# Designing a minibinder against a TerB family protein

The target, a TerB family tellurite resistance protein from Pedobacter (possibly one domain of it): MKLSQLKSFLEQKLELENFRKNIDKEVADYKKQLPKKGASSEVFLEADTDLYLTKPHLSELCNHYLNNGLSADELYYIVDALLLSENVAFENEKLLELTETMTDPYVNGPVTKLVVRKVLDYCLS

The starting binder, 79 residues long: SEEQRRLLLAHSDRLLALAEAAKGEAIEKVGRRVVKTQDFLRENLPDDPEAQEIIESMSAYFERLEAEHPGILARMRAN

Computed backbone of the complex, before any changes:
């Protein structure tokens, strides 16, 4: 996945189904690696730009999950990419904290619409 | 369950490896997730030898990280 593609998706310049096609192989590989002890789990993010993540960016992501446009695994993959990239900075600490709640399902539990709704509510406040 | 235990341990190993490879802005972001994961391991697998081994590796990672980035642990734990 290229960071420029993710940025375009979050800024409504790349449609959901086109973005999902761009990442479908990577998400499938990501899903296969999660249950394997000792396996290298890769979030492949090509840092071809910078992203300053704002409330509107995160609200767009949340809406796609809440509207059943993105699966939980797609959400985990996208969120991991945002958190692992040295080229992604967050508008503020609270936004980062809330983004962290939408991945790491073996620690946070499987993501729920309630959790994502709370994040969206913050982004719209 | 034993499946959930194995998945948690595998996730924890993966996260530590990612944290050790992290650069720039990602160092603190991934480090915060390691803090939370270590706390979760201590809380949920307190007597598990494999979990204890990972907890110790995470503690060693924190020591190296603090030496390279003084003050970073306090920021990572402030959330």
């Amino acid at each position: 996945m290229k960071l420029s593609q993710l940025k375009s998706f979050l800024e409504q310049k790349l449609e959901l189904e086109n973005f999902r096609k761009n990442i479908d192989k990577e998400v499938a590989d990501y899903k296969k690696q999660l249950p394997k002890k000792g396996a290298s789990s890769e979030v492949f993010l090509e840092a071809d730009t910078d992203l300053y993540l704002t409330k509107p960016h995160l609200s767009e992501l949340c809406n796609h999950y809440l509207n059943n446009g993105l699966s939980a695994d797609e959400l985990y993959y996208i969120v991991d990419a945002l958190l692992l990239s040295e080229n992604v900075a967050f508008e503020n600490e609270k936004l980062l904290e809330l983004t962290e709640t939408m991945t790491d399902p073996y620690v946070n539990g499987p993501v729920t619409k309630l959790v994502v709704r709370k994040v969206l509510d913050y982004c719209l406040s | 369950s034993e499946e959930q235990r194995r998945l948690l341990l595998a996730h924890s190993d993966r996260l530590l490896a990612l944290a050790e490879a992290a650069k720039g802005e990602a160092i603190e972001k991934v480090g915060r997730r390691v803090v939370k994961t270590q706390d979760f391991l201590r809380e949920n697998l307190p007597d598990d030898p494999e979990a204890q081994e990972i907890i110790e590796s995470m503690s060693a990672y924190f020591e190296r990280l603090e030496a390279e980035h003084p003050g970073i642990l306090a920021r990572m734990r402030a959330n």

The site spans the target's Gln33–Ser41 loop, a largely hydrophobic stretch from Leu82 to Phe90, the acidic Asp80, Glu93, Glu100 and Asp104, and a patch around Tyr106. The binder meets it mainly with helices 1 and 2.

All structures and binding outcomes here are computed, not measured. Each variant is built on and compared with the template, the best design so far. Mutated residues are always the binder's, and the partners they touch are the target's.

## The faces of helices 1 and 2

What is the predicted binding outcome of His11Trp + Lys29Ile? His11 rests on target Asp104 and Tyr106. Lys29 hydrogen-bonds to the backbone of Leu82, Ser85 and Val88 and lies against Leu83, Phe90 and Leu96.

Essentially unchanged binding, so the template stays. Trp11 adds contacts with Tyr30, Leu34 and Pro105 and a hydrogen bond to Asp104, while Ile29 keeps only the hydrophobic contacts. A gain and a loss may be cancelling.

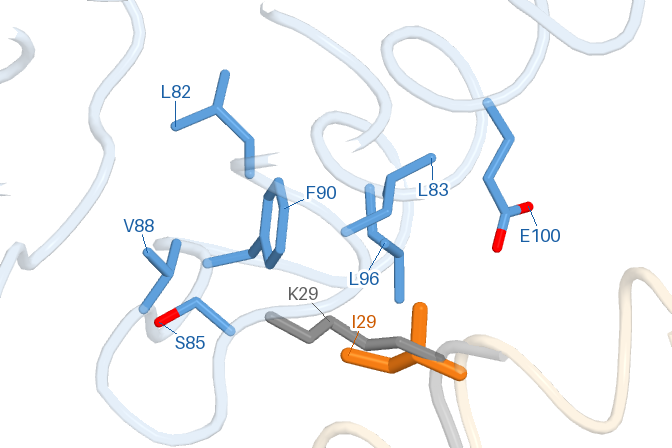
Lys29Ile, with the old side chain gray, the new one orange, and target residues including Leu83, Phe90 and Leu96 blue. Here and below, any dashes link polar atoms that lie close in one sampled model; some don't hold up in repeat predictions, and the text doesn't count them.

How does Ala26Leu + Lys36Tyr affect modelled binding? Ala26 sits against target Leu84; Lys36 touches Val107 and hydrogen-bonds to Asn108.

Very negatively, most likely. No reliable complex emerges. Leucine may crowd a space that suits alanine, or tyrosine may be a poor substitute beside Asn108.

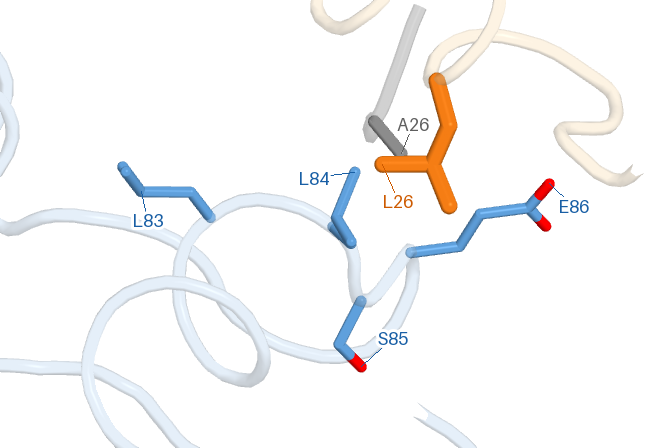
Ala26Leu near target Leu83, Leu84 and Glu86.

Is Arg32His + Phe40Leu likely to strengthen binding? Arg32 forms salt bridges with target Glu93 and Glu100 and leans on Leu96, while Phe40 contacts Val107.

No, it probably weakens it greatly, and the binder's placement becomes uncertain. Histidine, short and mostly uncharged, is unlikely to bridge both glutamates, though Leu40 may share the blame.

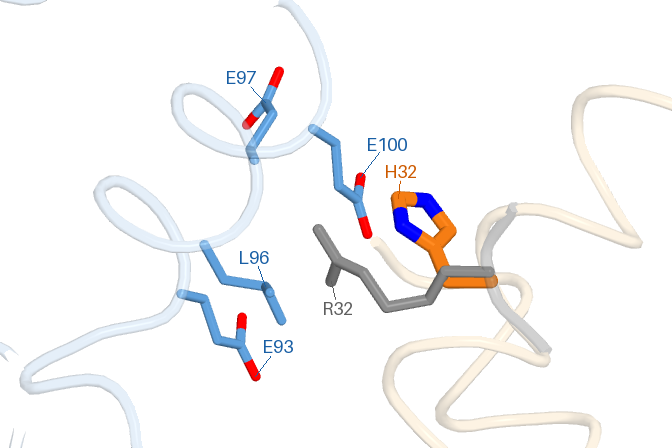
Arg32His with target Glu93, Leu96 and Glu100.

Would Leu8Gln + His11Arg bind less well than the template? Both original residues touch target Tyr106, and His11 also meets Asp104.

Yes, it is predicted to bind less well. Arg11 hydrogen-bonds to Tyr106 but leaves Asp104, Gln8 only grazes the target, and binder Lys36 loses its bond to Asn108. Thinner nonpolar cover on the tyrosine may contribute.

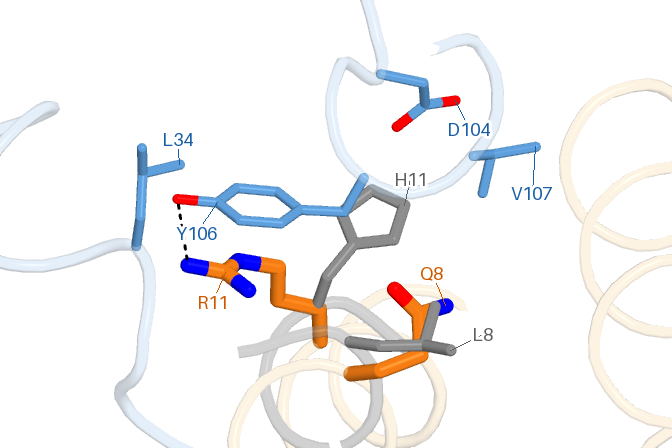
Leu8Gln + His11Arg around target Asp104, Tyr106 and Val107.

## Charged contacts and the rim

What outcome is expected from Arg33Ser + Asn79His? Arg33 pairs with target Asp80 and Asp104 and lies on Leu83. Asn79 hydrogen-bonds to Glu93.

Severely impaired binding, with no dependable docking. Serine has neither the charge nor the reach for the aspartates, a plausible cause, although Asn79His is not tested alone.

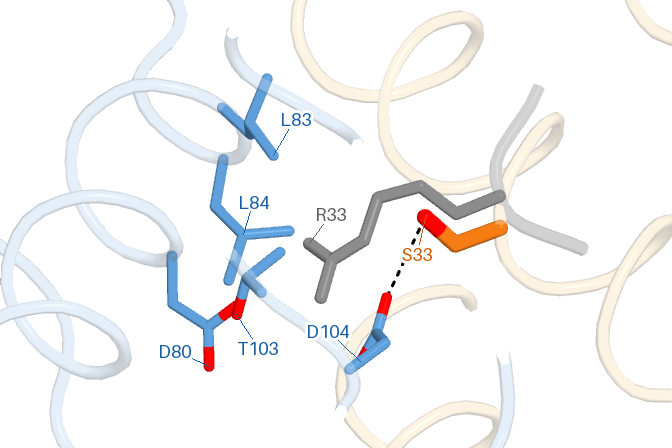
Arg33Ser among target Asp80, Leu83 and Asp104.

How would you describe the impact of Arg6His + Arg33Lys? Arg6 has no regular partner, whereas Arg33 spans target Asp80 and Asp104 and touches Leu83.

Negative for binding, most likely. Lys33 keeps both salt bridges but loses Leu83, and His6 merely brushes Pro35. Charge alone may not replace arginine's broad, flat tip.

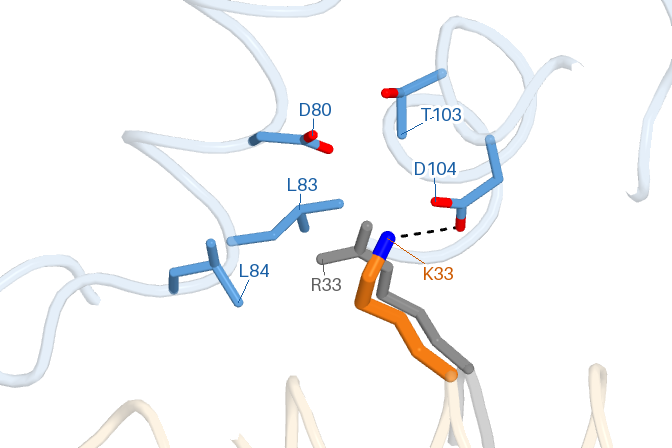
Arg33Lys with target Asp80, Leu83 and Asp104.

Is Lys29Phe + Glu50Asp likely to improve binding? Lys29 bonds to the target backbone beside Leu83, Phe90 and Leu96, and Glu50 pairs with Lys37.

No, the prediction is far poorer and yields no trustworthy complex. Since the isoleucine variant holds up without those bonds, the ring's bulk or the shortened acid may be the problem.

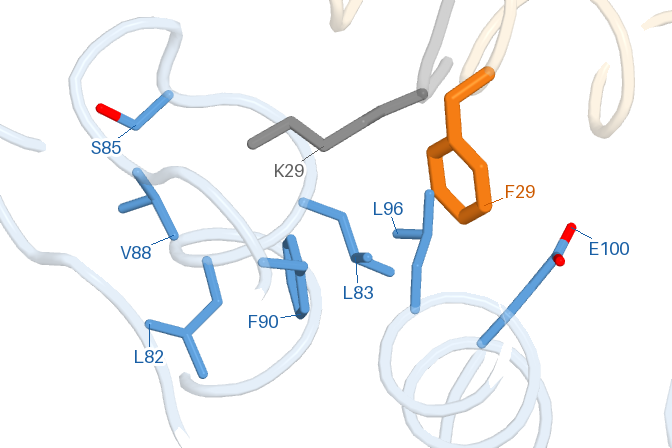
Lys29Phe beside target Leu83, Phe90 and Leu96.

Would Leu7Tyr + Glu50Ile be expected to bind less well than the template? Leu7 touches target Pro35 and Tyr106, and Glu50 makes the salt bridge to Lys37.

Yes, much less well, with no convincing placement. Isoleucine cannot pair with a lysine and tyrosine adds bulk at the rim, but their effects cannot be separated.

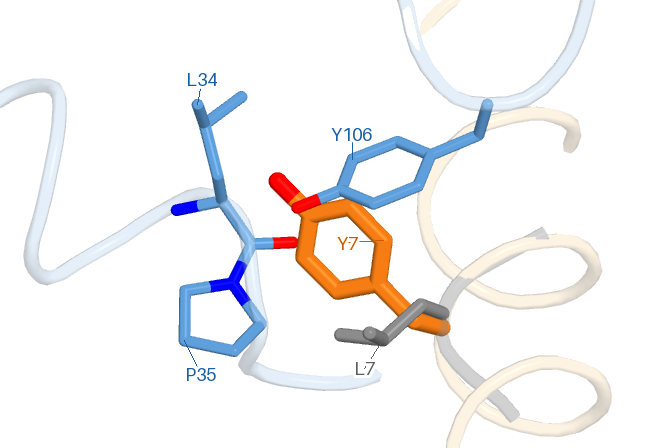
Leu7Tyr, laid onto the template's pose, near target Leu34, Pro35 and Tyr106.

## Around target Tyr106 and Ser41

What is the modelled binding outcome of Phe40His + Ala78Gly? Phe40 rests on target Val107, while Ala78 has no consistent contact.

Improved binding, and this variant becomes the template. His40 keeps Val107 and adds a hydrogen bond to the Tyr106 backbone; Gly78 only skims Glu93. A ring that both packs and bonds is the likelier explanation, though the glycine may help.

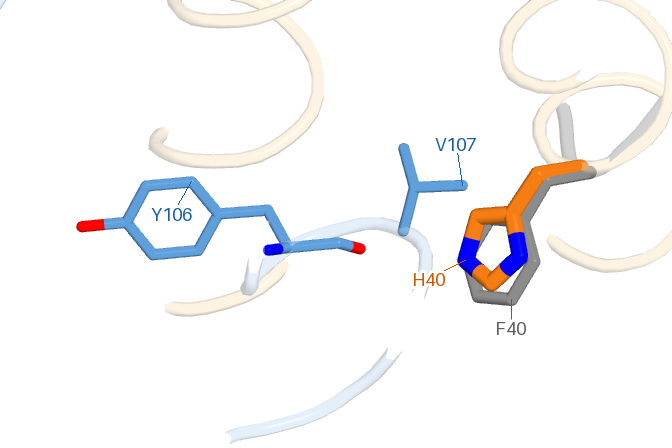
Phe40His beside target Tyr106 and Val107.

How does Leu8Phe + His11Gln affect predicted binding? Leu8 and His11 flank target Tyr106, with His11 also on Asp104.

Negatively. Both new residues still touch Tyr106, but Gln11 trades Asp104 for Leu34, bonding to its backbone. Arg11 also gives up Asp104 while Trp11 keeps it, hinting that this contact matters.

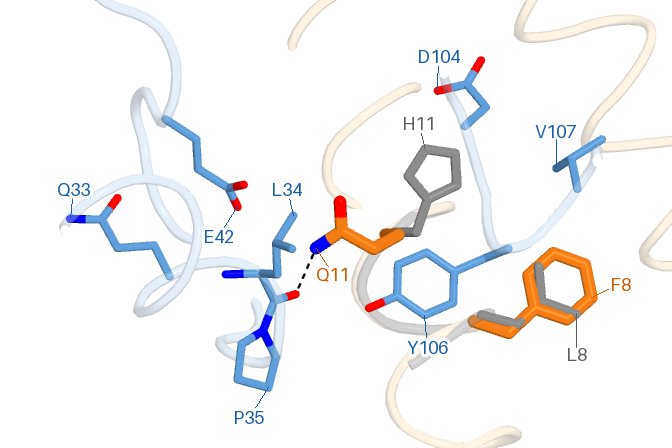
Leu8Phe + His11Gln near target Leu34, Asp104 and Tyr106.

Is Arg14Tyr + Thr37Glu likely to strengthen binding? Arg14 pairs with target Asp80 and bonds to the Ser41 backbone, and Thr37 touches Val107.

No, it probably weakens it sharply. Tyr14 touches only Ala39, and binder Leu8 slips off Tyr106. Glu37 stays on Val107, but may suffer from bringing negative charge to a nonpolar spot on an acidic surface.

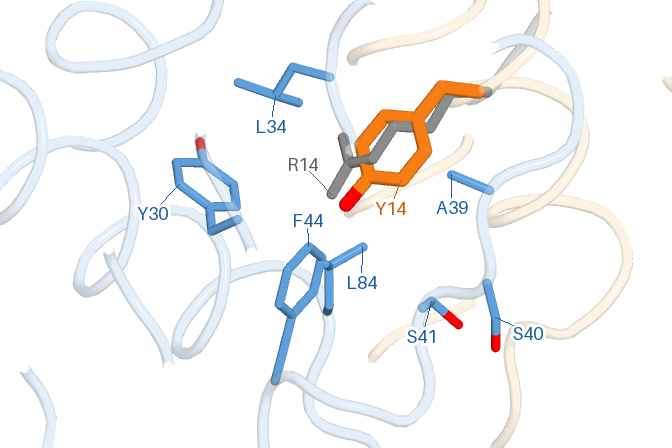
Arg14Tyr with target Ala39, Ser40 and Ser41.

Would Leu7Glu + Leu18Asp bind less well than the template? Leu7 now touches only target Tyr106, and Leu18 lies on Leu84.

No, it is predicted to bind better, and it becomes the template. Glu7 stays on Tyr106. Asp18 keeps Leu84, meets Ser40 and hydrogen-bonds to both the side chain and backbone of Ser41. Binder Asp13 gains a bond to the Gly38 backbone, while Arg14 gives up its Asp80 salt bridge and Ser41 bond. A short carboxylate seems well matched to this serine-bearing loop.

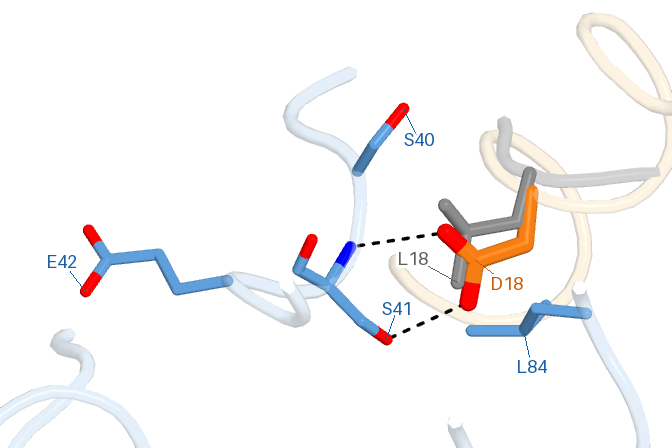
Leu18Asp among target Ser40, Ser41 and Leu84.

## Helix 2 and its neighbours

What binding outcome is computed for Lys29Arg + Arg33Leu? Lys29 bonds to the backbone of target Leu82, Ser85 and Val88, and Arg33 bridges Asp80 and Asp104.

Greatly impaired binding. Arg29 adds a bond to the Leu83 backbone, but Leu33 touches only Glu100. Leaving both aspartates without their arginine probably accounts for much of the drop.

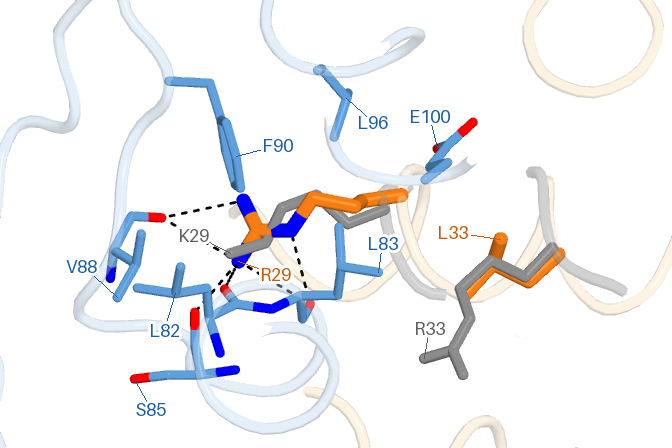
Lys29Arg + Arg33Leu, with target Leu82, Leu83, Val88 and Glu100.

How would you describe the effect of Glu25Met + Glu53Gln? Glu25 lies along target Glu86 and Ala89, and Glu53 pairs with Lys37 in this template.

Negligible for binding, most likely, so neither mutation is kept. Met25 adds Val88, while Gln53 drops the salt bridge. Either these edge contacts matter little or the changes offset each other.

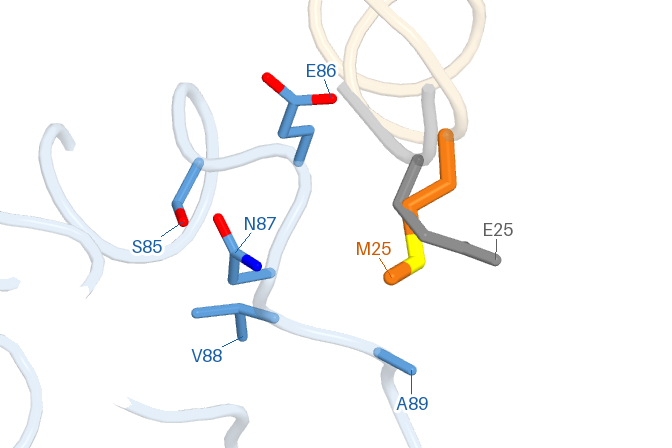
Glu25Met beside target Glu86, Val88 and Ala89.

Is Asp18Phe + Arg32Lys likely to tighten binding? Asp18 bonds to target Ser41, and Arg32 bridges Glu93 and Glu100.

No, it probably loosens it substantially. Phe18 retains only Leu84, and Lys32 only Glu93. Each mutation dismantles a set of polar contacts, so both may contribute.

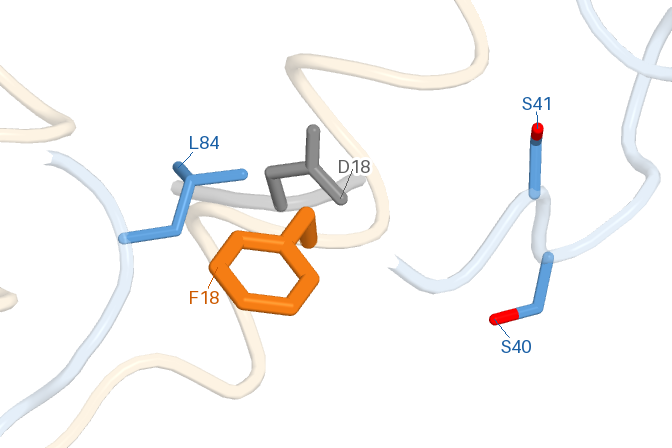
Asp18Phe near target Ser40, Ser41 and Leu84.

Would Glu25Trp + Lys36Leu bind less well than the template? Glu25 touches target Glu86 and Ala89, while Lys36 hydrogen-bonds to Asn108.

Yes, far less well by prediction. Trp25 spreads across Glu86 to Ala89, but Leu36 cannot bond to Asn108, and binder His40 loses its bond to Tyr106. The added surface apparently cannot compensate.

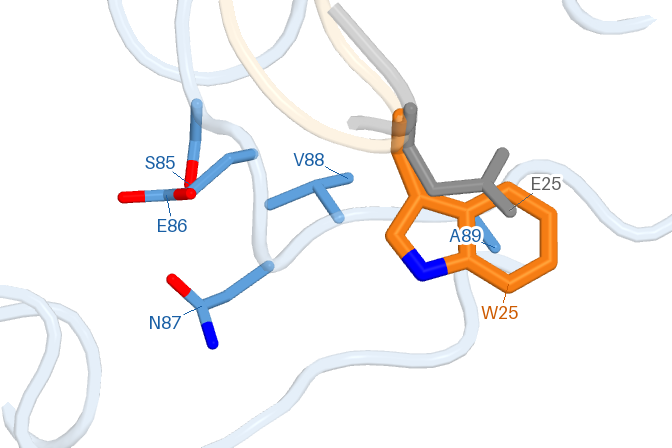
Glu25Trp along target Glu86, Asn87, Val88 and Ala89.

What is the expected binding outcome of Glu7Leu + Ile27Arg? Glu7 touches target Tyr106, and Ile27 has no lasting contact.

About the same binding, and the template stands. Leu7 also touches Tyr106, and Arg27 finds no partner. Restoring leucine at no evident cost suggests that Asp18 supplies most of the gain from Leu7Glu + Leu18Asp.

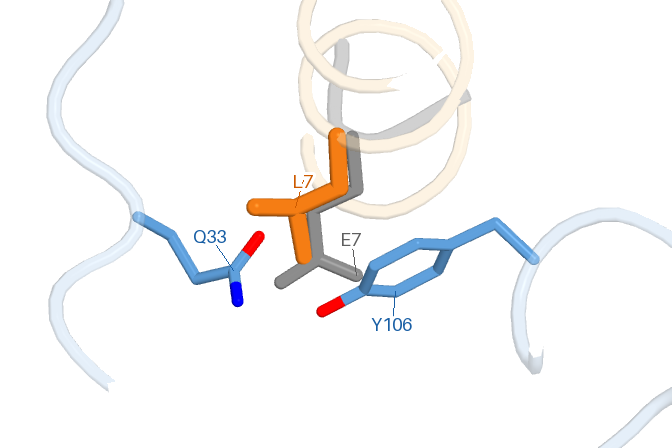
Glu7Leu with target Gln33 and Tyr106.

How does Lys29Asn + Lys36Leu affect modelled binding? Lys29 combines three backbone bonds with hydrophobic contacts, and Lys36 holds target Asn108.

Very negatively. Asn29 reaches only Leu96, and Leu36 hardly meets Val107. Unlike isoleucine, asparagine forfeits most of the packing along with the bonds, though losing Asn108 may also count.

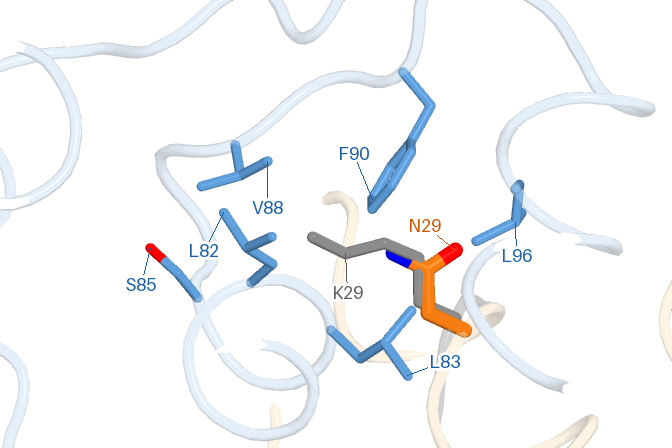
Lys29Asn near target Leu83, Phe90 and Leu96.

Is Lys23Gly + Lys29Arg likely to strengthen binding? Lys23, in a binder loop, just brushes target Glu86, while Lys29 bonds to the backbone and lies on Leu83, Phe90 and Leu96.

No, it probably weakens it. Gly23 still grazes Glu86, and Arg29 bonds to the Leu83 backbone but no longer packs against that residue. Binder Glu25 and Ala26 lose contact with Glu86 and Leu84. Arginine may fit less snugly, or glycine may loosen the loop.

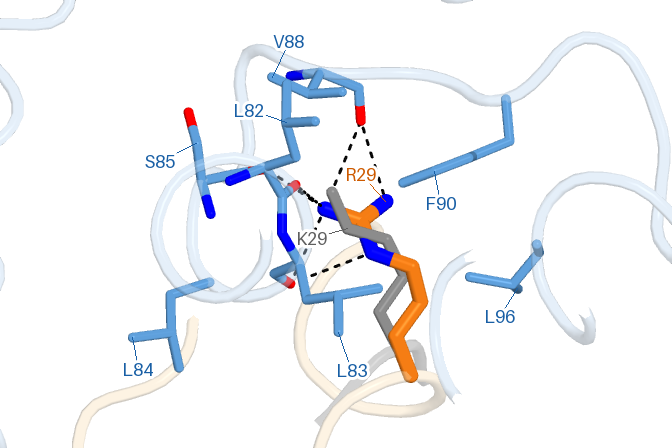
Lys29Arg with target Leu82, Leu83, Ser85 and Val88.

## The whole interface

The best design carries Leu7Glu + Leu18Asp + Phe40His + Ala78Gly. It is predicted to bind far better than the start, with a confidently modelled interface.

Its sequence: SEEQRRELLAHSDRLLADAEAAKGEAIEKVGRRVVKTQDHLRENLPDDPEAQEIIESMSAYFERLEAEHPGILARMRGN

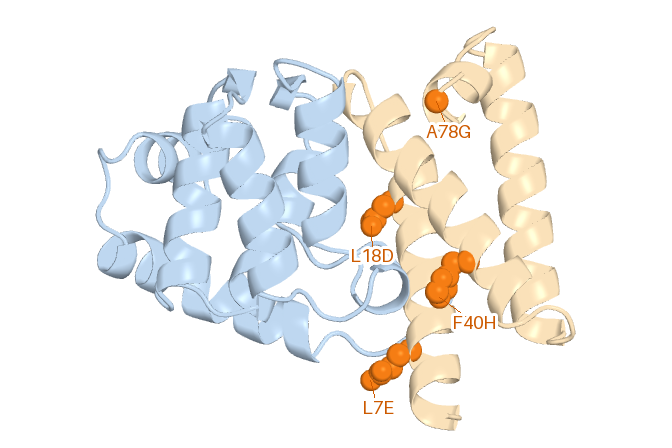
The final complex, with the target pale blue, the binder pale orange and side chains that differ from the start as orange spheres.

What does this target want from a binder? Since every variant pairs two mutations, preferences at single positions are inferences. The predictions favor long, positive side chains on helix 2: Arg32 for target Glu93 and Glu100, Arg33 for Asp80 and Asp104, and Lys36 for Asn108. Binder Lys29 supplies both backbone hydrogen bonds and hydrophobic packing, though isoleucine is tolerated there alongside Trp11.

At the edges, they favor polar groups that reach the target's backbone: Asp18 at Ser41 and His40 at Tyr106. They also favor keeping binder Leu8 on Tyr106, a ring at position 11 against Asp104, and the small Ala26 beside Leu84. Position 7 accepts either leucine or glutamate.

The predictions argue against replacing the helix 2 arginines, even with lysine, and against trading polar anchors for hydrophobic bulk. Variants with a new aromatic residue at binder position 7, 14, 18, 25, 29 or 36 all fare much worse in the models.